User: What surface of the target, a YokE-like PH domain-containing protein from Lactobacillus, does this nanobody cover?

Target: MSKNNDIYIENRASSAAKKINKLNIPDEIKKQLIDKKVFDFWFNNKELRALSDNIDIAGGESIQYAASGNYDNHTALIICTNMRVMIINKNMFIGGDFTDIPLNMINGVSIKTRLFLSDIQITNGATNIFLNDLDKTAAPILADTIKSRSKNYQQSIQSAQYKIQQKILKI

Starting nanobody: QVQLVESGGGLVQAGGSLRLSCAASGFDFGSHPMYWYRQAPGKEREWVAAISPDGTLTEYADSVKGRFTISRDNAKNTVYLQMNSLKPEDTAVYYCYVKDESPYWGQGTQVTVSA

Computed backbone of the complex, before any changes:
Amino acid sequence: MSKNNDIYIENRASSAAKKINKLNIPDEIKKQLIDKKVFDFWFNNKELRALSDNIDIAGGESIQYAASGNYDNHTALIICTNMRVMIINKNMFIGGDFTDIPLNMINGVSIKTRLFLSDIQITNGATNIFLNDLDKTAAPILADTIKSRSKNYQQSIQSAQYKIQQKILKI
Amino acid sequence: QVQLVESGGGLVQAGGSLRLSCAASGFDFGSHPMYWYRQAPGKEREWVAAISPDGTLTEYADSVKGRFTISRDNAKNTVYLQMNSLKPEDTAVYYCYVKDESPYWGQGTQVTVSA
Repeated sequence: MSKNNDIYIENRASSAAKKINKLNIPDEIKKQLIDKKVFDFWFNNKELRALSDNIDIAGGESIQYAASGNYDNHTALIICTNMRVMIINKNMFIGGDFTDIPLNMINGVSIKTRLFLSDIQITNGATNIFLNDLDKTAAPILADTIKSRSKNYQQSIQSAQYKIQQKILKI
Repeated sequence: QVQLVESGGGLVQAGGSLRLSCAASGFDFGSHPMYWYRQAPGKEREWVAAISPDGTLTEYADSVKGRFTISRDNAKNTVYLQMNSLKPEDTAVYYCYVKDESPYWGQGTQVTVSA
């Protein structure tokens, strides 16, 4: 039931917030993760430093949601920002691998929910990106976040192009 | 801390059977679902089976339904995969997996099915 999912998310998010606050990452990143109630989240300072080093907070980039899953044979952290989807693979020997999918390149997002886990497929132009074995409560939230932010990003680009066109016409 | 150790892999003829075991330690085993994955040469790792904490609910990939059975013994902190009617395409490294606050993988056990 929806009430049971809300309790599950709140309990997991409360536990995750305690761990997030102990991380050696910028306070703004901690705040954003906690405010979005990110709960399905492994905590490795190396991977989270890769996130904090690459996210453009000063340019207005913000975290919208995140969850963990499997990508390209590795455990990965998947982050949706207002600009892109970031995939940070766990690398047991070297720093994390980083994959970046701009929102304007996303053509579709689908989800398959199994009894215990969920899978997300992102269509990125001519390629498909498979994110597997996500928490079945977190995965729909992540998929809906990616869908919504991809739509908002397309609308923002169209508005900017319209304003440029209006300037040209008024010359 | 969290340790998952798979065993029971080996070489078997097509149509044969194997039973894999995964000994778990370092977490509350009886409160977590457990999973089996496999990775064939040159392919991505794929999910095979899952089992609920009390062992009453199971789920299987379509490619193994009716041939594989996942089970667990919470008194021994062990999850099992009974593999029957093995086919050459079942050849892979088989991994035990648990997702708690972080994901944990075993080191894997090789299963080779000869024609």

Expert: It covers strands bearing the target's Asn70, Thr75 and Asp133, plus loops carrying Asp40 and Arg114 through Leu117. Numbering is sequential along each chain, not by antibody convention. Every structure, gain and loss here is computed, not measured.

User: The first step swaps the binder's proline 33 to asparagine and isoleucine 51 to methionine. What happens?

Expert: Pro33 in CDR1 rests against target Phe116, which Ile51 in CDR2 only grazes. The pair scores far above the start and becomes the working design. Those contacts persist, while binder Leu57 reaches Phe116 and binder Lys99 reaches target Leu117 and Leu134. Closer seating may explain the gain, but neither swap is tested alone.

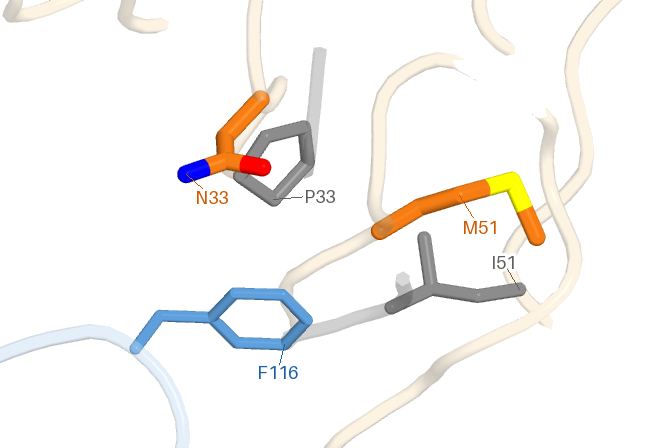
Proline 33 to asparagine and isoleucine 51 to methionine beside target Phe116, with old side chains gray, new ones orange and target residues blue. Throughout, dashed lines are the polar contacts of just the one model drawn; the discussion ignores those that don't recur across predictions.

User: And proline 103 to isoleucine?

Expert: This CDR3 proline lies against target Trp42 and Thr75. The swap ranks far higher and is kept. Isoleucine contacts target Asn70, His74 and Thr75, and hydrogen-bonds to Thr75 through its backbone, while binder Tyr97 gains a bond to target Asp133. A branched side chain and a backbone NH, which proline lacks, probably suit this strand.

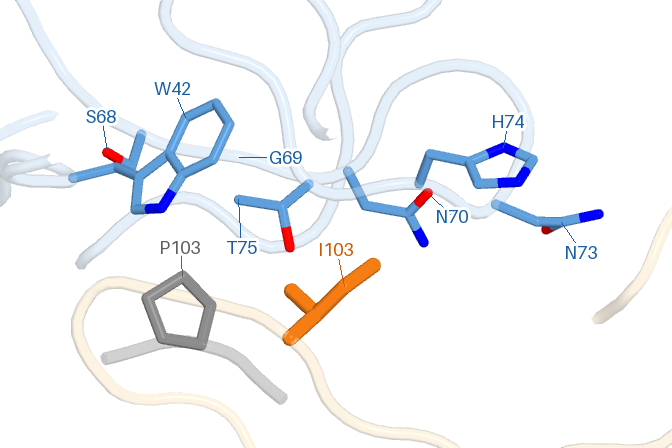
Proline 103 to isoleucine near target Asn70, His74 and Thr75.

User: What about lysine 99 to glutamine with serine 102 to threonine?

Expert: In CDR3, Lys99 forms a salt bridge with target Asp40 and touches Asp133; Ser102 touches target Thr75. The variant badly underperforms in silico, with no reliable placement. Removing a positive charge between acidic residues is a plausible cause.

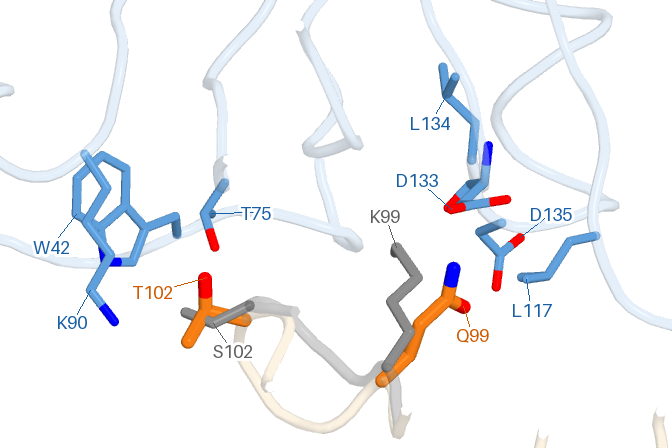
Lysine 99 to glutamine and serine 102 to threonine, overlaid on the earlier pose near target Asp133 and Thr75.

User: Threonine 58 to valine with isoleucine 103 to leucine?

Expert: Thr58 in CDR2 brushes target Leu115, and Ile103 covers the Asn70, His74 and Thr75 patch. This scores far below the working design. Valine still brushes Leu115; leucine keeps the backbone bond but loses His74. Side-chain shape may matter, though valine could share the blame.

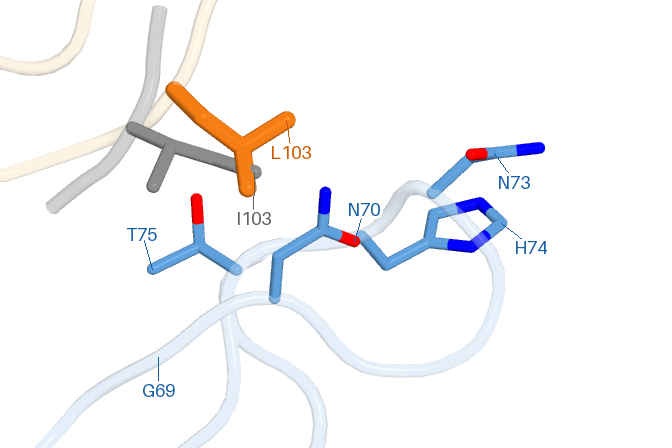
Isoleucine 103 to leucine beside target Asn70, His74 and Thr75.

User: How about aspartate 100 to threonine, serine 102 to asparagine and isoleucine 103 to asparagine?

Expert: Asp100 skims target Asp40, while the other two meet Thr75. The trio ranks much lower. Thr100 grazes target Arg12, Asn102 moves to Trp42 and Phe43, and Asn103 bonds to Gly69's backbone, leaving Asn70 and His74. These polar contacts apparently cannot replace isoleucine's packing.

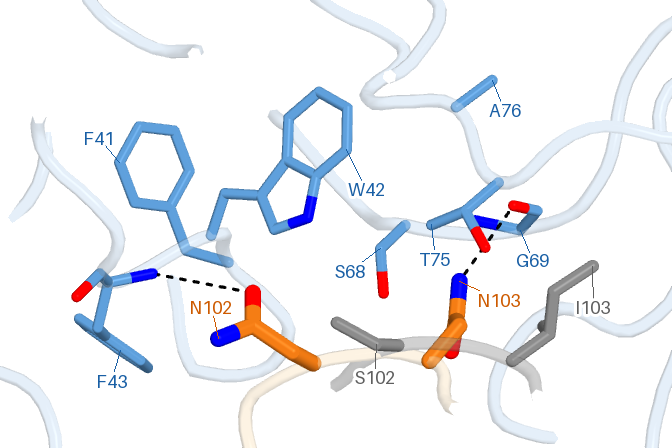
Serine 102 and isoleucine 103 to asparagine near target Trp42, Phe43, Gly69 and Thr75.

User: Alanine 50 to proline with leucine 57 to tyrosine?

Expert: Both CDR2 residues press against target Phe116. The result falls far below the working design, and its pose is uncertain. Proline may distort the binder's strand, or tyrosine may crowd the target's ring.

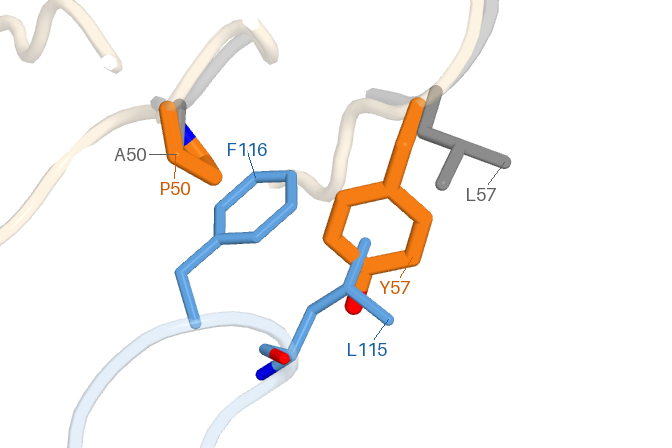
Alanine 50 to proline and leucine 57 to tyrosine, overlaid on the earlier pose near target Phe116.

User: What follows from glutamate 101 to aspartate with isoleucine 103 to lysine?

Expert: Glu101 pairs with target Lys19 and touches Phe43; Ile103 lies along the Thr75 strand. The variant ranks far lower. The binder shifts, with Asp101 just reaching target Ser15 and Lys103 pairing with Asp40. That new salt bridge seemingly cannot repay the lost contacts.

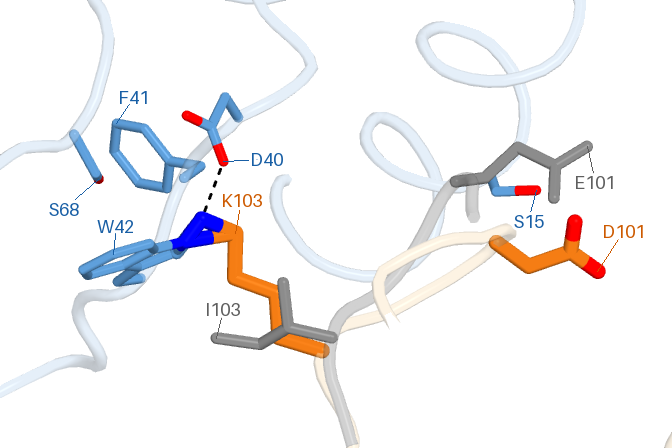
Glutamate 101 to aspartate and isoleucine 103 to lysine near target Ser15 and Asp40, with the old binder overlaid on the new pose.

User: Tyrosine 97 to leucine with aspartate 100 to serine?

Expert: Tyr97 in CDR3 leans on and hydrogen-bonds to target Asp133; Asp100 hardly meets Asp40. This underperforms heavily in silico. The pose moves, Ser100's backbone bonds to target Arg12, and Leu97 holds no lasting contact, probably because it lacks tyrosine's reach and hydroxyl.

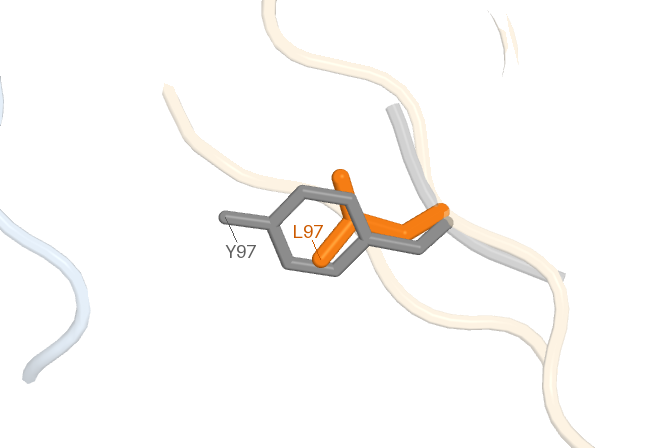
Tyrosine 97 to leucine, with the old binder overlaid on the new pose and no target residue close enough to draw.

User: Serine 52 to threonine, isoleucine 103 to valine and tyrosine 104 to tryptophan?

Expert: Ser52 in CDR2 touches target Phe116, Ile103 sits on Thr75 and its neighbours, and Tyr104 has no consistent partner. Together the swaps score far below the working design, without a dependable pose. Valine may be too short, but the cause is unresolved.

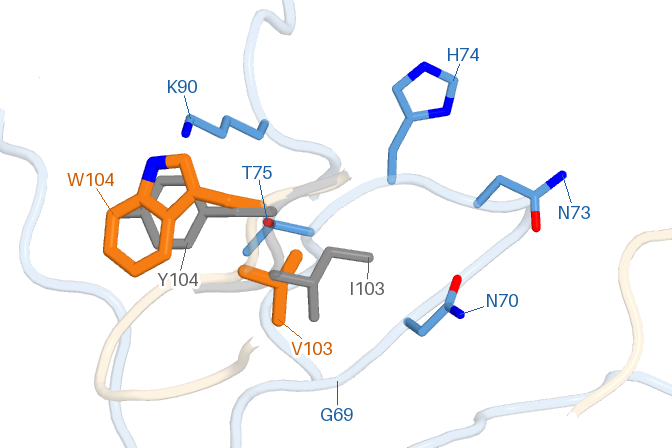
Isoleucine 103 to valine and tyrosine 104 to tryptophan, overlaid on the earlier pose near target Thr75 and Lys90.

User: And serine 52 to threonine, lysine 99 to glycine and glutamate 101 to methionine?

Expert: The originals meet target Phe116, Asp40 and Lys19, respectively. The combination ranks much lower, and no trustworthy complex emerges. Losing the charges behind the Asp40 and Lys19 salt bridges likely contributes.

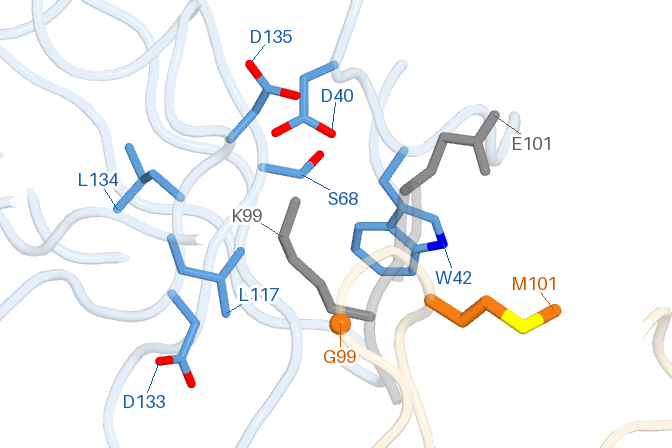
Lysine 99 to glycine and glutamate 101 to methionine, overlaid on the earlier pose near target Asp40 and Asp133.

User: What does tyrosine 35 to isoleucine do alone?

Expert: Tyr35 in CDR1 lies against target Phe116 and Leu117. The swap scores below the working design. Isoleucine loses Phe116 and scarcely reaches Leu117, suggesting that this greasy patch needs the broad ring's coverage.

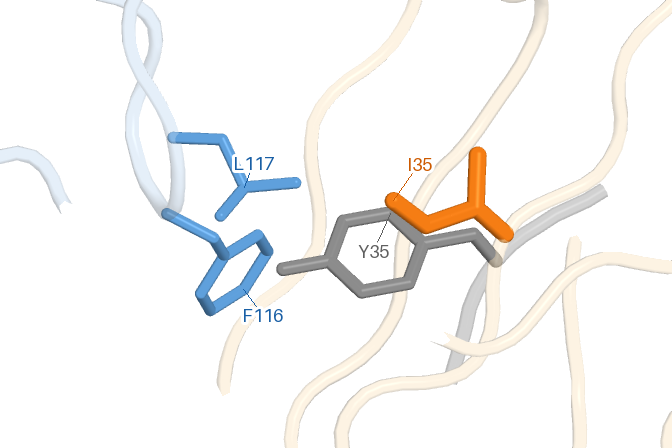
Tyrosine 35 to isoleucine beside target Phe116 and Leu117.

User: And that swap together with tyrosine 97 to glutamine?

Expert: These tyrosines meet the target's Phe116 loop and Asp133, respectively. The pair ranks far lower, with no settled pose. The drop exceeds that from Ile35 alone, suggesting that glutamine replaces Tyr97 poorly despite being able to hydrogen-bond.

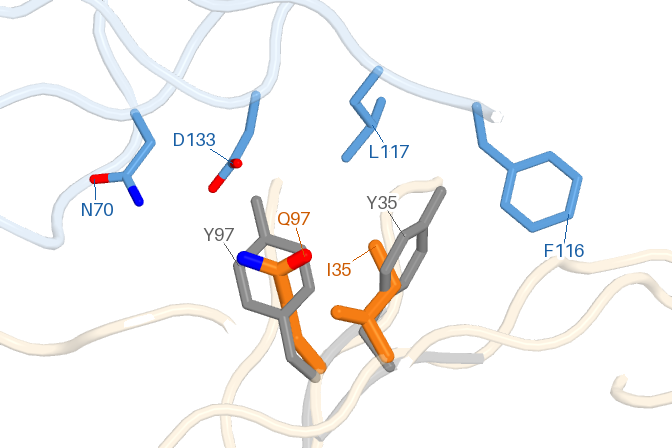
Tyrosine 35 to isoleucine and tyrosine 97 to glutamine, overlaid on the earlier pose near target Phe116 and Asp133.

User: Lysine 99 to arginine with serine 102 to glutamate?

Expert: Lys99 engages target Asp40 and Asp133, and Ser102 touches Thr75. The variant strongly underperforms in silico. Arginine keeps the salt bridge and bonds to the backbones of target Ser68 and Asp133, but Glu102 leaves Thr75 for Phe43, and binder Tyr97 loses Asp133. Glutamate may unsettle the loop.

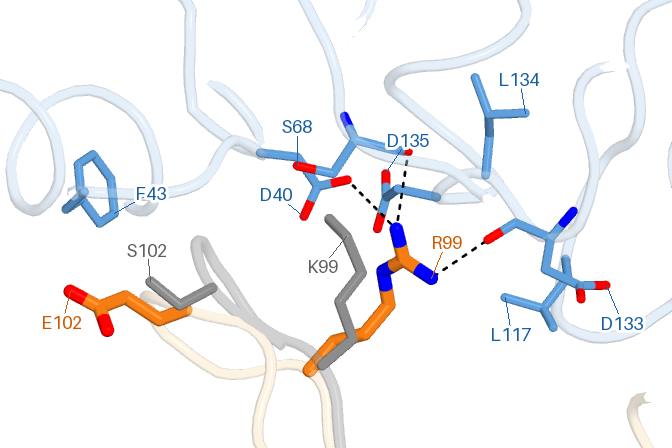
Lysine 99 to arginine and serine 102 to glutamate near target Asp40 and Phe43, with the old binder overlaid on the new pose.

User: Tyrosine 97 to lysine by itself?

Expert: Tyr97's ring and hydroxyl meet target Asp133. Lysine scores far below it, leaving the pose in doubt. An opposite charge apparently cannot substitute for the rigid ring and its well-placed hydroxyl.

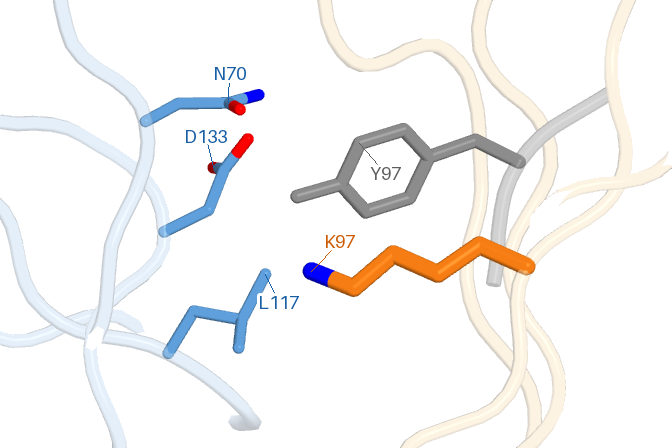
Tyrosine 97 to lysine near target Asn70, Leu117 and Asp133.

User: Asparagine 33 and glutamate 101, both to phenylalanine?

Expert: Asn33 touches target Phe116, and Glu101 meets Lys19 and Phe43. This ranks much lower and yields no credible placement. Crowding by either ring, or the lost salt bridge, could be responsible.

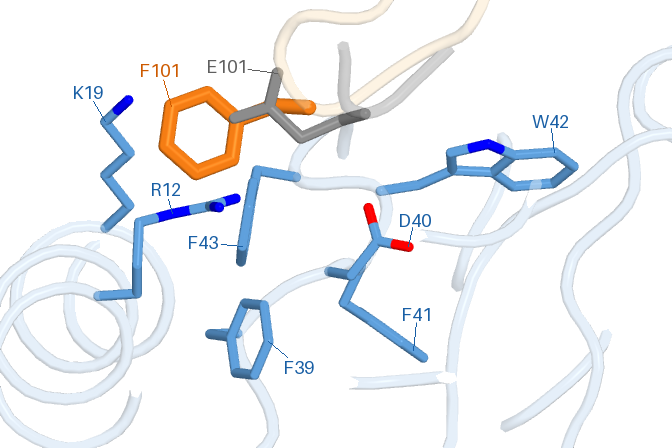
Glutamate 101 to phenylalanine near target Lys19 and Phe43.

User: Glutamate 59 to methionine?

Expert: Glu59 in CDR2 lies against target Arg114 and Leu115 and hydrogen-bonds to Leu115's backbone. Methionine underperforms by a wide margin in silico, with no convincing pose. It has similar length but no carboxylate, so the polar hold on this loop probably matters.

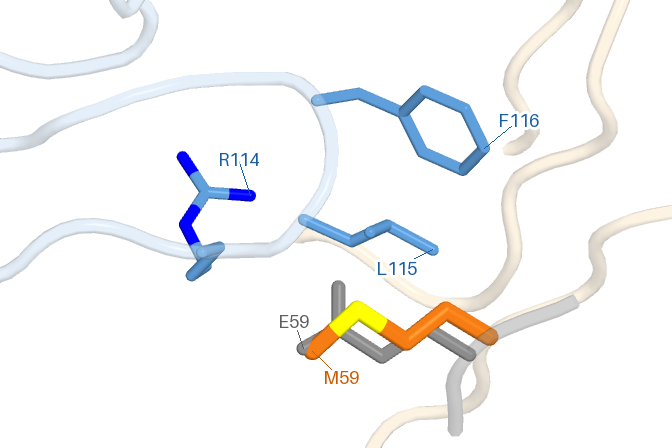
Glutamate 59 to methionine beside target Arg114, Leu115 and Phe116.

User: Methionine 51 to isoleucine, lysine 99 to arginine and serine 102 to lysine?

Expert: Met51 grazes target Phe116, Lys99 meets Asp40 and Asp133, and Ser102 touches Thr75. The trio outperforms the working design in silico and replaces it. Ile51 still grazes Phe116. Arg99 keeps the salt bridge, rests against target Trp42, Leu117 and Leu134, and bonds to the Ser68 and Asp133 backbones. Lys102 stays on Thr75, despite target Lys90's like charge nearby. Arginine's broad contacts may help, but it ranks far lower alongside Glu102 and Met51, so context seems decisive.

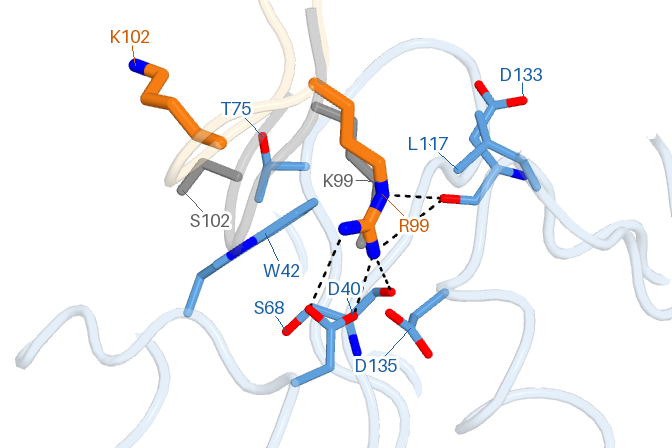
Lysine 99 to arginine and serine 102 to lysine near target Asp40, Trp42, Thr75 and Asp133.

User: Which design ranks highest overall?

Expert: This one, which scores far above the start and has a confidently predicted interface. It carries Asn33, Arg99, Lys102 and Ile103, with Ile51 restored.

Final nanobody: QVQLVESGGGLVQAGGSLRLSCAASGFDFGSHNMYWYRQAPGKEREWVAAISPDGTLTEYADSVKGRFTISRDNAKNTVYLQMNSLKPEDTAVYYCYVRDEKIYWGQGTQVTVSA

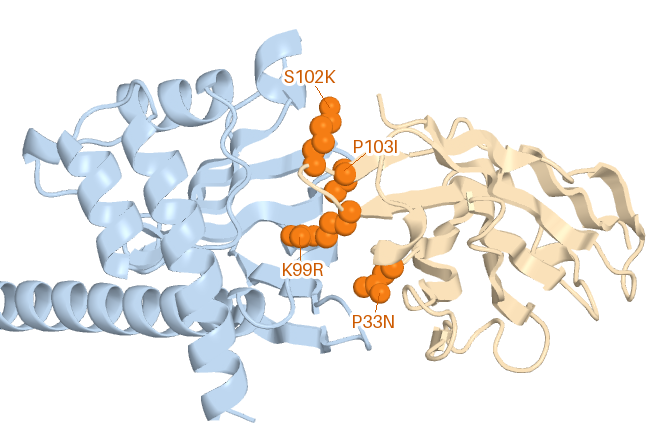
The final complex, with the target pale blue, the binder pale orange and side chains differing from the start as orange spheres.

User: What does this target want from a binder?

Expert: The predictions favor binder Tyr35 against target Phe116 and Leu117, Glu59 along Arg114 and Leu115, and Tyr97 at Asp133. Single swaps support each, as they support isoleucine over proline at binder position 103, against the Thr75 strand.

Combined swaps give weaker evidence for a long, positive side chain at binder position 99 facing target Asp40, and for keeping small Ala50 and Ser52 beside Phe116. The predictions discourage replacing either tyrosine with the nonaromatic residues tried or removing Glu59's carboxylate, and, more tentatively, neutralizing position 99, making 102 acidic or making 103 polar.